# Exploring a minibinder's interface with a W2 domain

The starting design is a helical, 76-residue minibinder that lays the arginines and lysines of its first helix against an acidic surface of its target, a W2 domain-containing protein from Euteleostomi. A loop and the start of helix 3 meet the target's acidic tail.

Target: MSSTPFLRALMTAVCKAAVKGDSTTSRVDTAIIQRRLPVLLKYLNSDTEKQLQALYALQALIVKLDQPPSKFARMFFDCLYDEDVISEDAFYKWEVSKDPSELEGKGVALKSVTAFFTWLREAEEESEDN

Starting design: PSPAEVRARRALRVSLIKAYRRMVRRANDKDFIKRDLKATIRSAKENLHLFGKKRLAEVKELLAILEKALEEAERR

Structure prediction before any mutation:
Amino acid sequence: MSSTPFLRALMTAVCKAAVKGDSTTSRVDTAIIQRRLPVLLKYLNSDTEKQLQALYALQALIVKLDQPPSKFARMFFDCLYDEDVISEDAFYKWEVSKDPSELEGKGVALKSVTAFFTWLREAEEESEDN
Amino acid sequence: PSPAEVRARRALRVSLIKAYRRMVRRANDKDFIKRDLKATIRSAKENLHLFGKKRLAEVKELLAILEKALEEAERR
Repeated sequence: MSSTPFLRALMTAVCKAAVKGDSTTSRVDTAIIQRRLPVLLKYLNSDTEKQLQALYALQALIVKLDQPPSKFARMFFDCLYDEDVISEDAFYKWEVSKDPSELEGKGVALKSVTAFFTWLREAEEESEDN
Repeated sequence: PSPAEVRARRALRVSLIKAYRRMVRRANDKDFIKRDLKATIRSAKENLHLFGKKRLAEVKELLAILEKALEEAERR
């Protein structure tokens, strides 16, 4: 069973390697994430708590890259969600979490991904069906 | 519809949206597109009965987009 420090290091390394470009053209190179998907899925699959720990690692990385409001955060969240690395449950748990040990950077990260959560809620909306 | 049916149709609709977004993100990986879209399209077609009239039209439109992309990927 993989330890929390290992899971956090794995997520940090994959995501940090995916950041490309300079200060004006920075982007997330999802091909790097895609090459590591088997490893990410192996250690995070079907485990909301491990996925939450991975999100805390990403939160810390976003703060360290220090360009809020960072489009990196939204790009990472979109990719991780679309590739099934992180579930809706884990994203929502991270969103509402008040874990005192993970407060650093949480506000900055939340601000950066407000549009992601708006989109996620809208994608899950069920309209009336006549 | 039952709560279970509501959850199932919601999950299916979301899976189609995610497949579209993966297809766009990985447009240059035709082997992935063929594998991913085949599985997604098959599941959606097996479960179309879960949707009512309005939602079914939306799902069929998205499904048609994915089917066309699969046909194009298979042509190579």

Every structure and binding outcome here is computed, not measured. Each mutant is compared with its parent, the best design so far, and residues belong to the binder unless assigned to the target.

## Mutant 1

Could Lys18Asn + Arg25Trp boost binding? In helix 1, Lys18 forms a salt bridge with target Asp84, and Arg25 with target Asp82.

Prediction: No, it likely reduces binding sharply. No reliable pose emerges, plausibly because both charge pairs are removed.

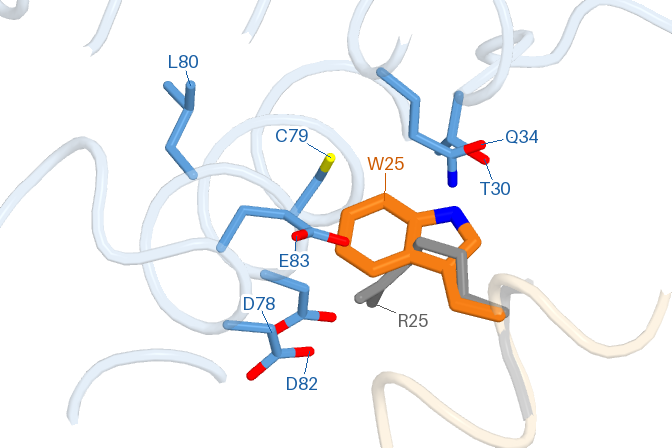
Arg25Trp overlaid on the parent's pose near target Cys79 and Asp82, with the old side chain gray, the new one orange and target residues blue. The close-ups each come from a single predicted structure, whose polar contacts are dashed; a bond that most other predictions lack is treated as absent in the text.

## Mutant 2

Does Lys54Arg + Arg55Glu push affinity up or down? In helix 3, Lys54's backbone hydrogen-bonds to target Asp129, and Arg55 bonds to target Ser127.

Prediction: Far down, with no dependable placement. The target's acidic tail may repel the new glutamate.

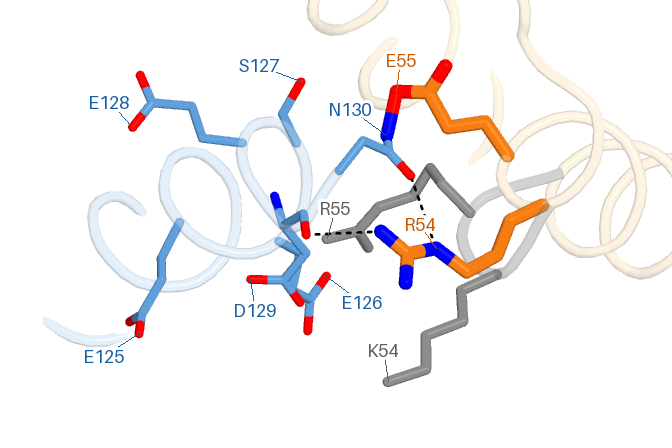
Lys54Arg + Arg55Glu beside target Ser127 and Asp129.

## Mutant 3

Where does Ile17Phe + Ala27Val + His49Tyr + Ala73Glu stand against the parent? Ile17, in helix 1, rests against target Trp119; the others make no lasting contact.

Prediction: Behind it. Phe17 still meets target Trp119 and Arg10 gains contact with target Ala123, but Lys54 and Arg55 lose their hydrogen bonds to the tail, which may explain the decline.

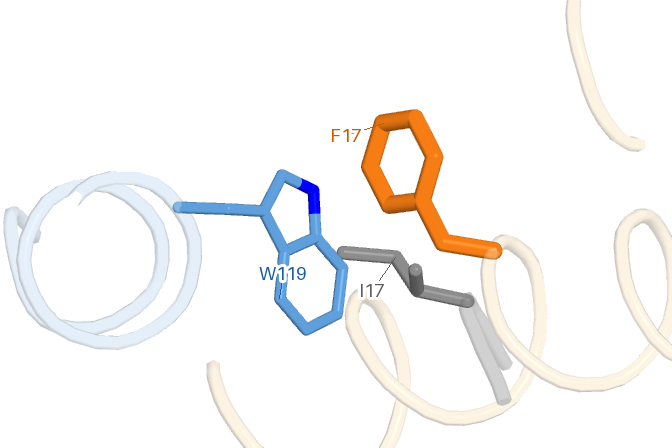
Ile17Phe beside target Trp119.

## Mutant 4

Any binding benefit from Lys18Met + Lys53Ile? Besides its salt bridge, Lys18 touches target Tyr81 and Asp82; the loop backbone at Lys53 bonds to target Asp129.

Prediction: None, it is a major liability, leaving the pose uncertain. Methionine approximates lysine's length without its charge, which may be what matters here.

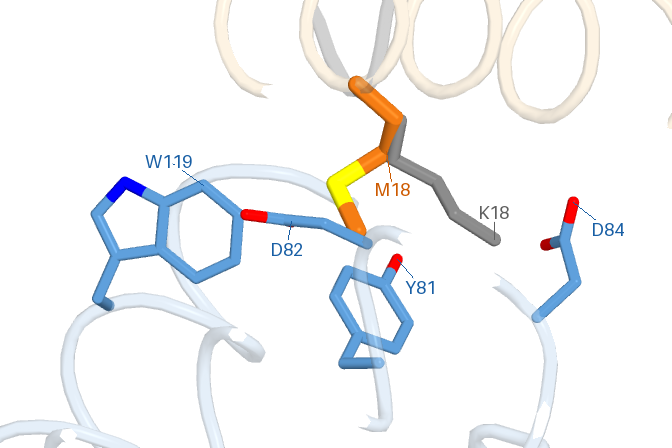
Lys18Met overlaid on the parent's pose near target Tyr81 and Asp84.

## Mutant 5

Would Val14Ala + Lys18Ser + Arg26Lys + Lys54Ala compromise the binder's hold? In helix 1, Val14 grazes target Tyr81, while Lys18 and Arg26 pair with target Asp84 and Glu83, respectively. Lys54's backbone bonds to target Asp129.

Prediction: Yes, likely severely. No convincing complex forms, perhaps partly because short, neutral serine cannot replace Lys18's salt bridge.

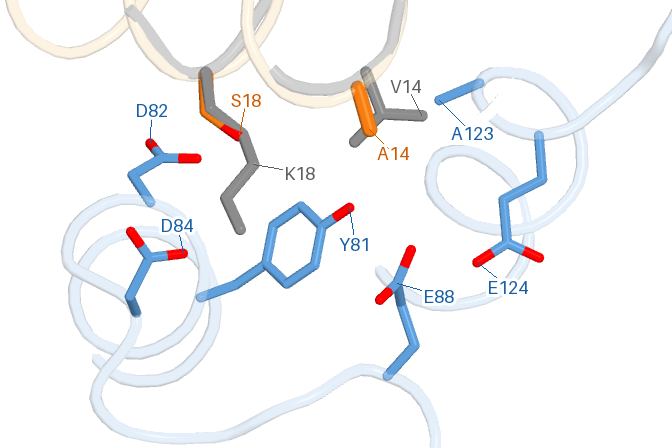
Val14Ala + Lys18Ser overlaid on the parent's pose near target Tyr81 and Asp84.

## Mutant 6

Could Arg13Lys + Arg55Leu strengthen binding? Arg13, in helix 1, hydrogen-bonds to the target backbone at Ala123 and Glu125; Arg55 bonds to target Ser127.

Prediction: No, binding likely stays about level. Lys13 pairs with target Glu126 and Leu55 leans on target Ser127, so new contacts seem to offset those lost.

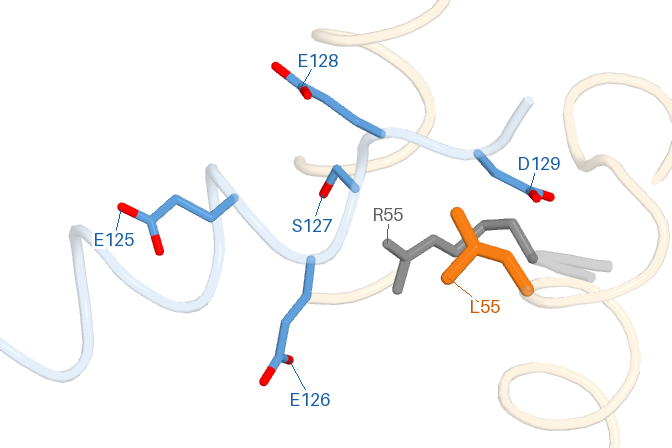
Arg55Leu beside target Ser127.

## Mutant 7

Does Arg21Val + Arg22Glu + Arg26Asn + Arg55His raise or lower affinity? In helix 1, Arg21 bridges target Asp78 and Asp82, while Arg22 and Arg26 both contact target Glu83. Arg55 bonds to target Ser127.

Prediction: It lowers affinity greatly, leaving no clear pose. Removing so much positive charge probably spoils the match with this acidic patch.

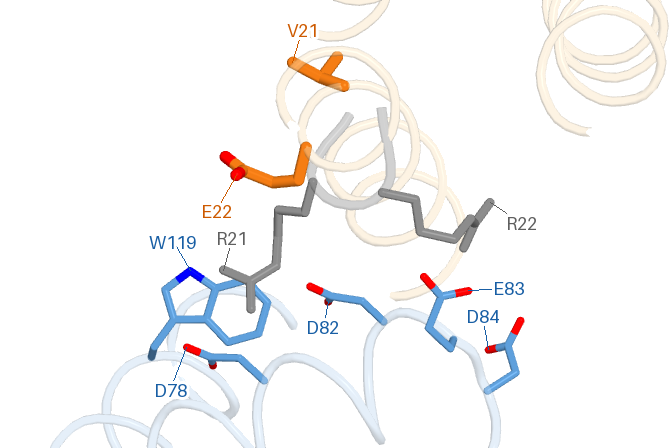
Arg21Val + Arg22Glu overlaid on the parent's pose near target Asp78, Asp82 and Glu83.

## Mutant 8

How does Ala8Arg + Ser15Arg compare with the parent? Neither helix 1 position steadily touches the target.

Prediction: Ahead, and it becomes the parent. Neither arginine makes a lasting contact, and Lys54 loses its bond to target Asp129, so contacts do not explain the gain. Longer-range attraction to the acidic target might.

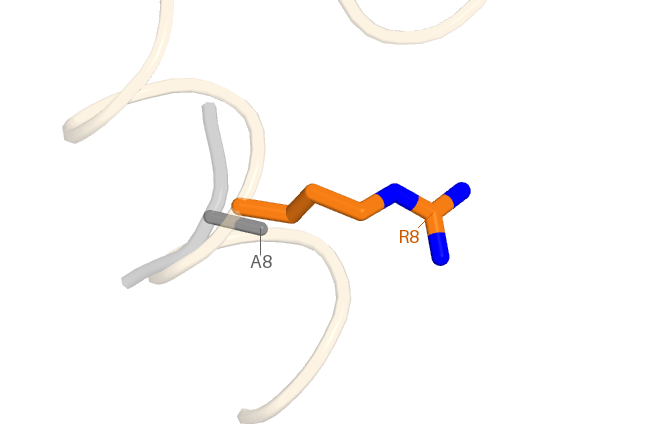
Ala8Arg, with no target residue close enough to draw.

## Mutant 9

Is there any benefit from Ala19Glu + Arg25Trp? Ala19, in helix 1, has no regular target partner; Arg25 touches target Thr30 and Cys79 and pairs with target Asp82.

Prediction: None, it is a serious liability, with no trustworthy pose. Tryptophan may be too bulky here, and the added negative charge could also hurt.

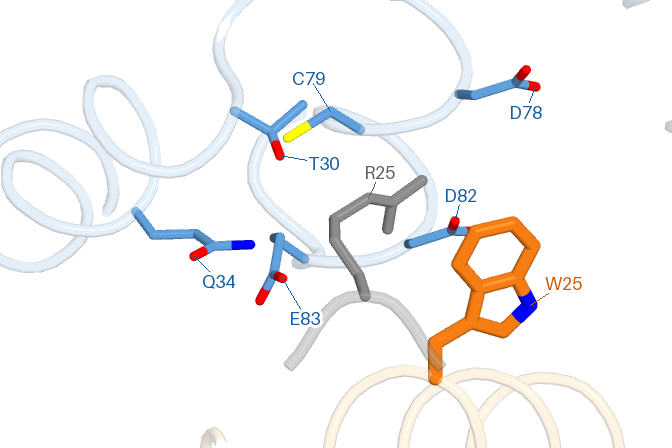
Arg25Trp overlaid on the parent's pose near target Thr30, Cys79 and Asp82.

## Mutant 10

Would Arg21Lys + Arg25Phe + Arg26Leu + Arg55Lys loosen the hold? The first three form salt bridges across target Asp78, Asp82 and Glu83; Arg55 only brushes the tail.

Prediction: Yes, probably drastically, and the placement becomes uncertain. Hydrophobic side chains cannot keep those bridges, and lysine may not span two carboxylates as arginine does.

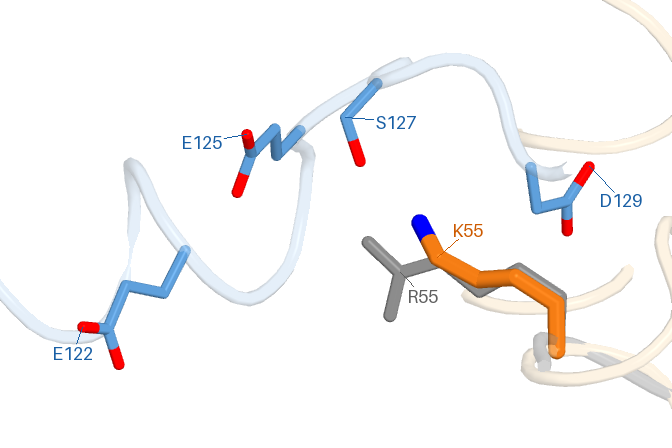
Arg55Lys overlaid on the parent's pose near target Glu122 and Ser127.

## Mutant 11

Could Arg9Asp + Arg10Leu improve binding? Early in helix 1, Arg9 pairs with target Asp129, and Arg10 with target Glu88 and Glu124.

Prediction: No, it likely weakens binding greatly. No reliable arrangement appears, plausibly because one charge is reversed and the other erased.

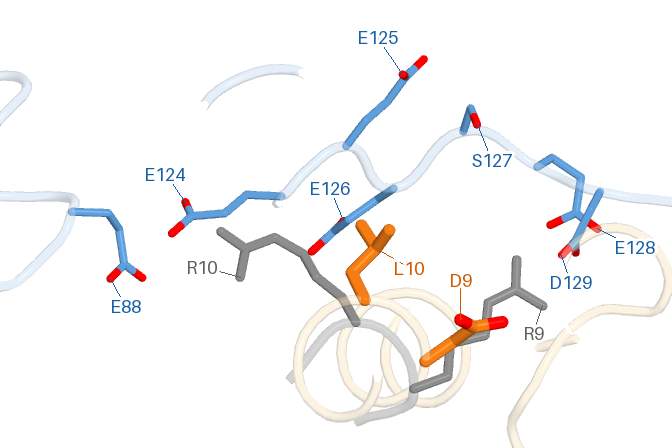
Arg9Asp + Arg10Leu overlaid on the parent's pose near target Glu88, Glu124 and Asp129.

## Mutant 12

Which way does Arg21Gln + Phe51Asn move affinity? Arg21 bridges target Asp78 and Asp82 and lies against target Trp119; loop residue Phe51 skims target Asp129.

Prediction: Steeply down, without a settled pose. Neutral glutamine cannot form salt bridges, though losing Phe51 might also disturb the binder's fold.

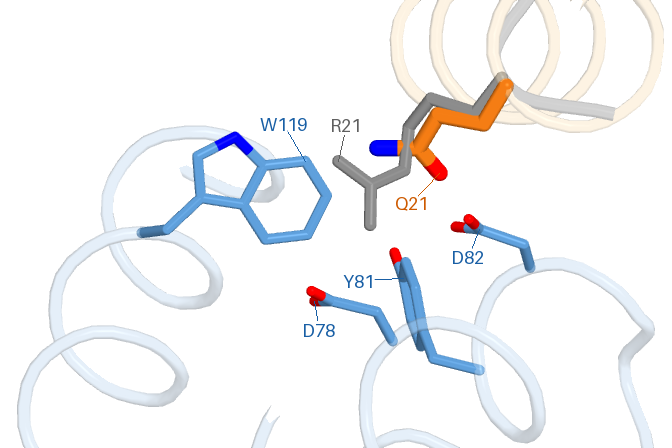
Arg21Gln overlaid on the parent's pose near target Asp78, Asp82 and Trp119.

## Mutant 13

Where does Arg9Lys + Arg10Asn stand relative to the parent? Arg9 pairs with target Asp129, and Arg10 with target Glu88 and Glu124.

Prediction: Far behind, with no credible placement. Position 9 stays positive, so suspicion falls on losing Arg10, although neither substitution is tested alone.

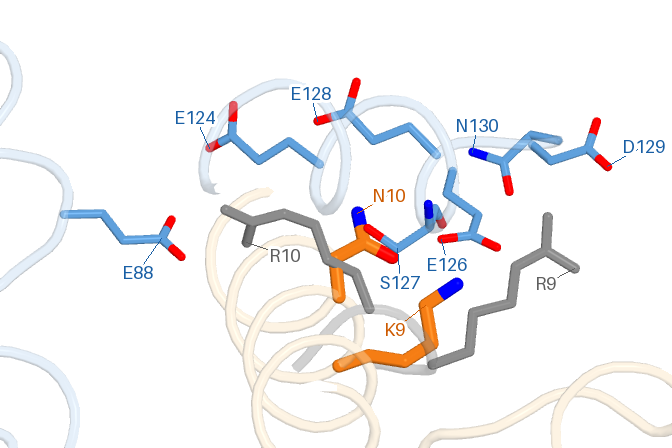
Arg9Lys + Arg10Asn near target Glu88, Glu124 and Asp129.

## Mutant 14

Any binding benefit from Leu16Ala + Lys53Gly? Leu16, in helix 1, has no steady target contact; Lys53 grazes target Asp129 and Asn130.

Prediction: Yes, a large predicted benefit, and this becomes the parent. Neither new residue holds the target, but the binder shifts: Lys54 pairs with target Glu122, and Arg55 bonds to the backbone of target Trp119. Smaller side chains or a more flexible loop may allow this reseating.

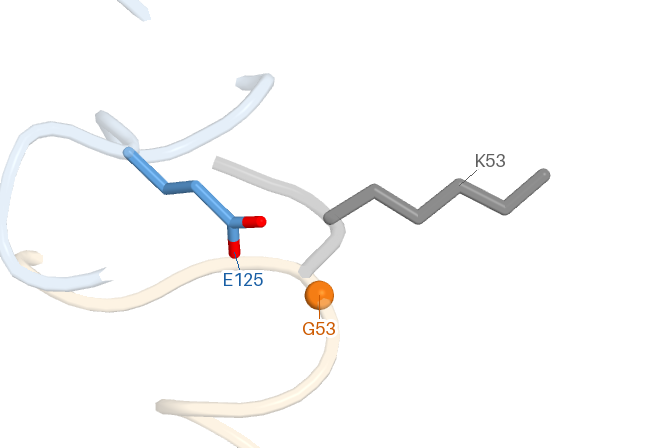
Lys53Gly near target Glu125, with the earlier binder overlaid on the mutant's pose.

## Mutant 15

Would Ala4Glu + Val14Met + Met23Ala + Arg25Ser compromise the hold? Along helix 1, Val14 brushes target Tyr81, Arg25 pairs with target Asp82, and the other two lack steady contacts.

Prediction: Unlikely; the hold probably tightens, and this becomes the parent. In a shifted pose, Met14 nestles against target Tyr81 and Trp119, and Ser25 hydrogen-bonds to target Gln34. Methionine's reach toward these aromatic residues may help outweigh the lost salt bridges.

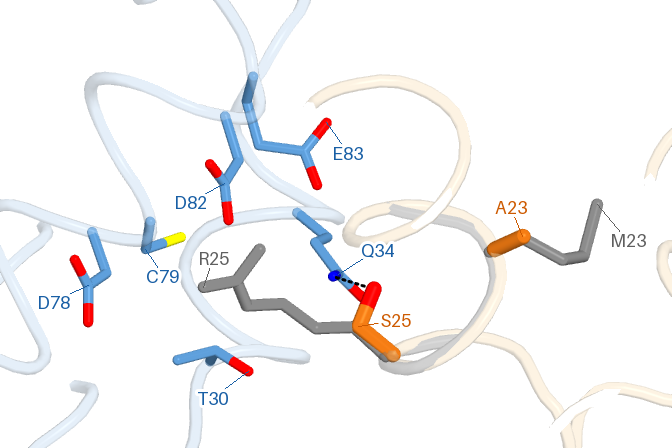
Met23Ala + Arg25Ser, with target Gln34 and Asp82.

## Mutant 16

Could Arg13Phe + Met14Phe + Arg21Val + Gly53Tyr boost binding? Arg13 now pairs with target Glu124, Met14 touches target Tyr81 and Trp119, Arg21 bridges target Asp78 and Asp82, and Gly53 skims target Glu125.

Prediction: No, binding likely falls sharply, with no clear pose. Lost salt bridges and added aromatic bulk are both plausible causes.

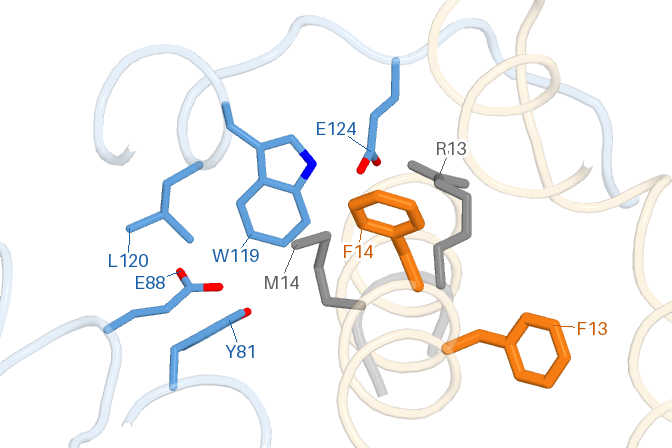
Arg13Phe + Met14Phe overlaid on the parent's pose near target Tyr81, Trp119 and Glu124.

## Mutant 17

Does Arg9Trp + Lys18Val + Arg26Tyr + Lys54Tyr push affinity up or down? The first three pair with target Asp129, Asp84 and Glu83, respectively; Lys54 rests against target Glu122.

Prediction: Far down, with no dependable complex. These uncharged replacements probably suit the acidic surface poorly.

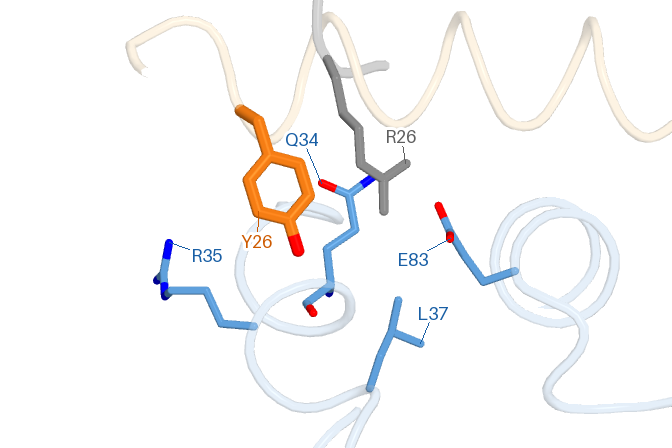
Arg26Tyr overlaid on the parent's pose near target Gln34 and Glu83.

## What does this target want from a binder?

Mutant 15 is the best design, predicted to bind far better than the start. It carries Ala4Glu + Ala8Arg + Val14Met + Ser15Arg + Leu16Ala + Met23Ala + Arg25Ser + Lys53Gly.

Final design: PSPEEVRRRRALRMRAIKAYRRAVSRANDKDFIKRDLKATIRSAKENLHLFGGKRLAEVKELLAILEKALEEAERR

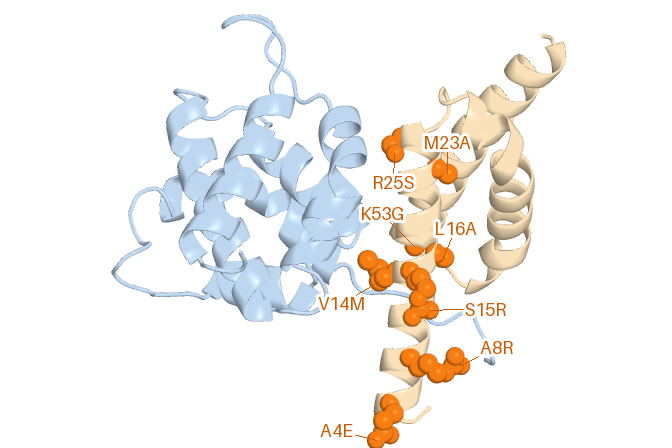
The final complex, with the target pale blue, the binder pale orange and side chains that differ from the start as orange spheres.

The predictions favor long, positive side chains along helix 1. Arg21 bridges target Asp78 and Asp82, Lys18 and Arg22 meet target Asp84, and Arg26 meets target Glu83. Arg9, Arg10 and Arg13 pair with target Asp129, Glu88 and Glu124, respectively.

Amid these charges, they favor nonaromatic hydrophobic residues, Met14 and Ile17, against target Trp119, which also hydrogen-bonds with Arg55 and Glu58 from helix 3. Small residues at 16, 23, 25 and 53 and arginines at 8 and 15 accompany the predicted gains, though no substitution is tested alone.

The predictions argue against removing the charges at 10, 18 and 21, facing the target's acids with more acids, and placing bulky aromatics at 25, where serine is accommodated.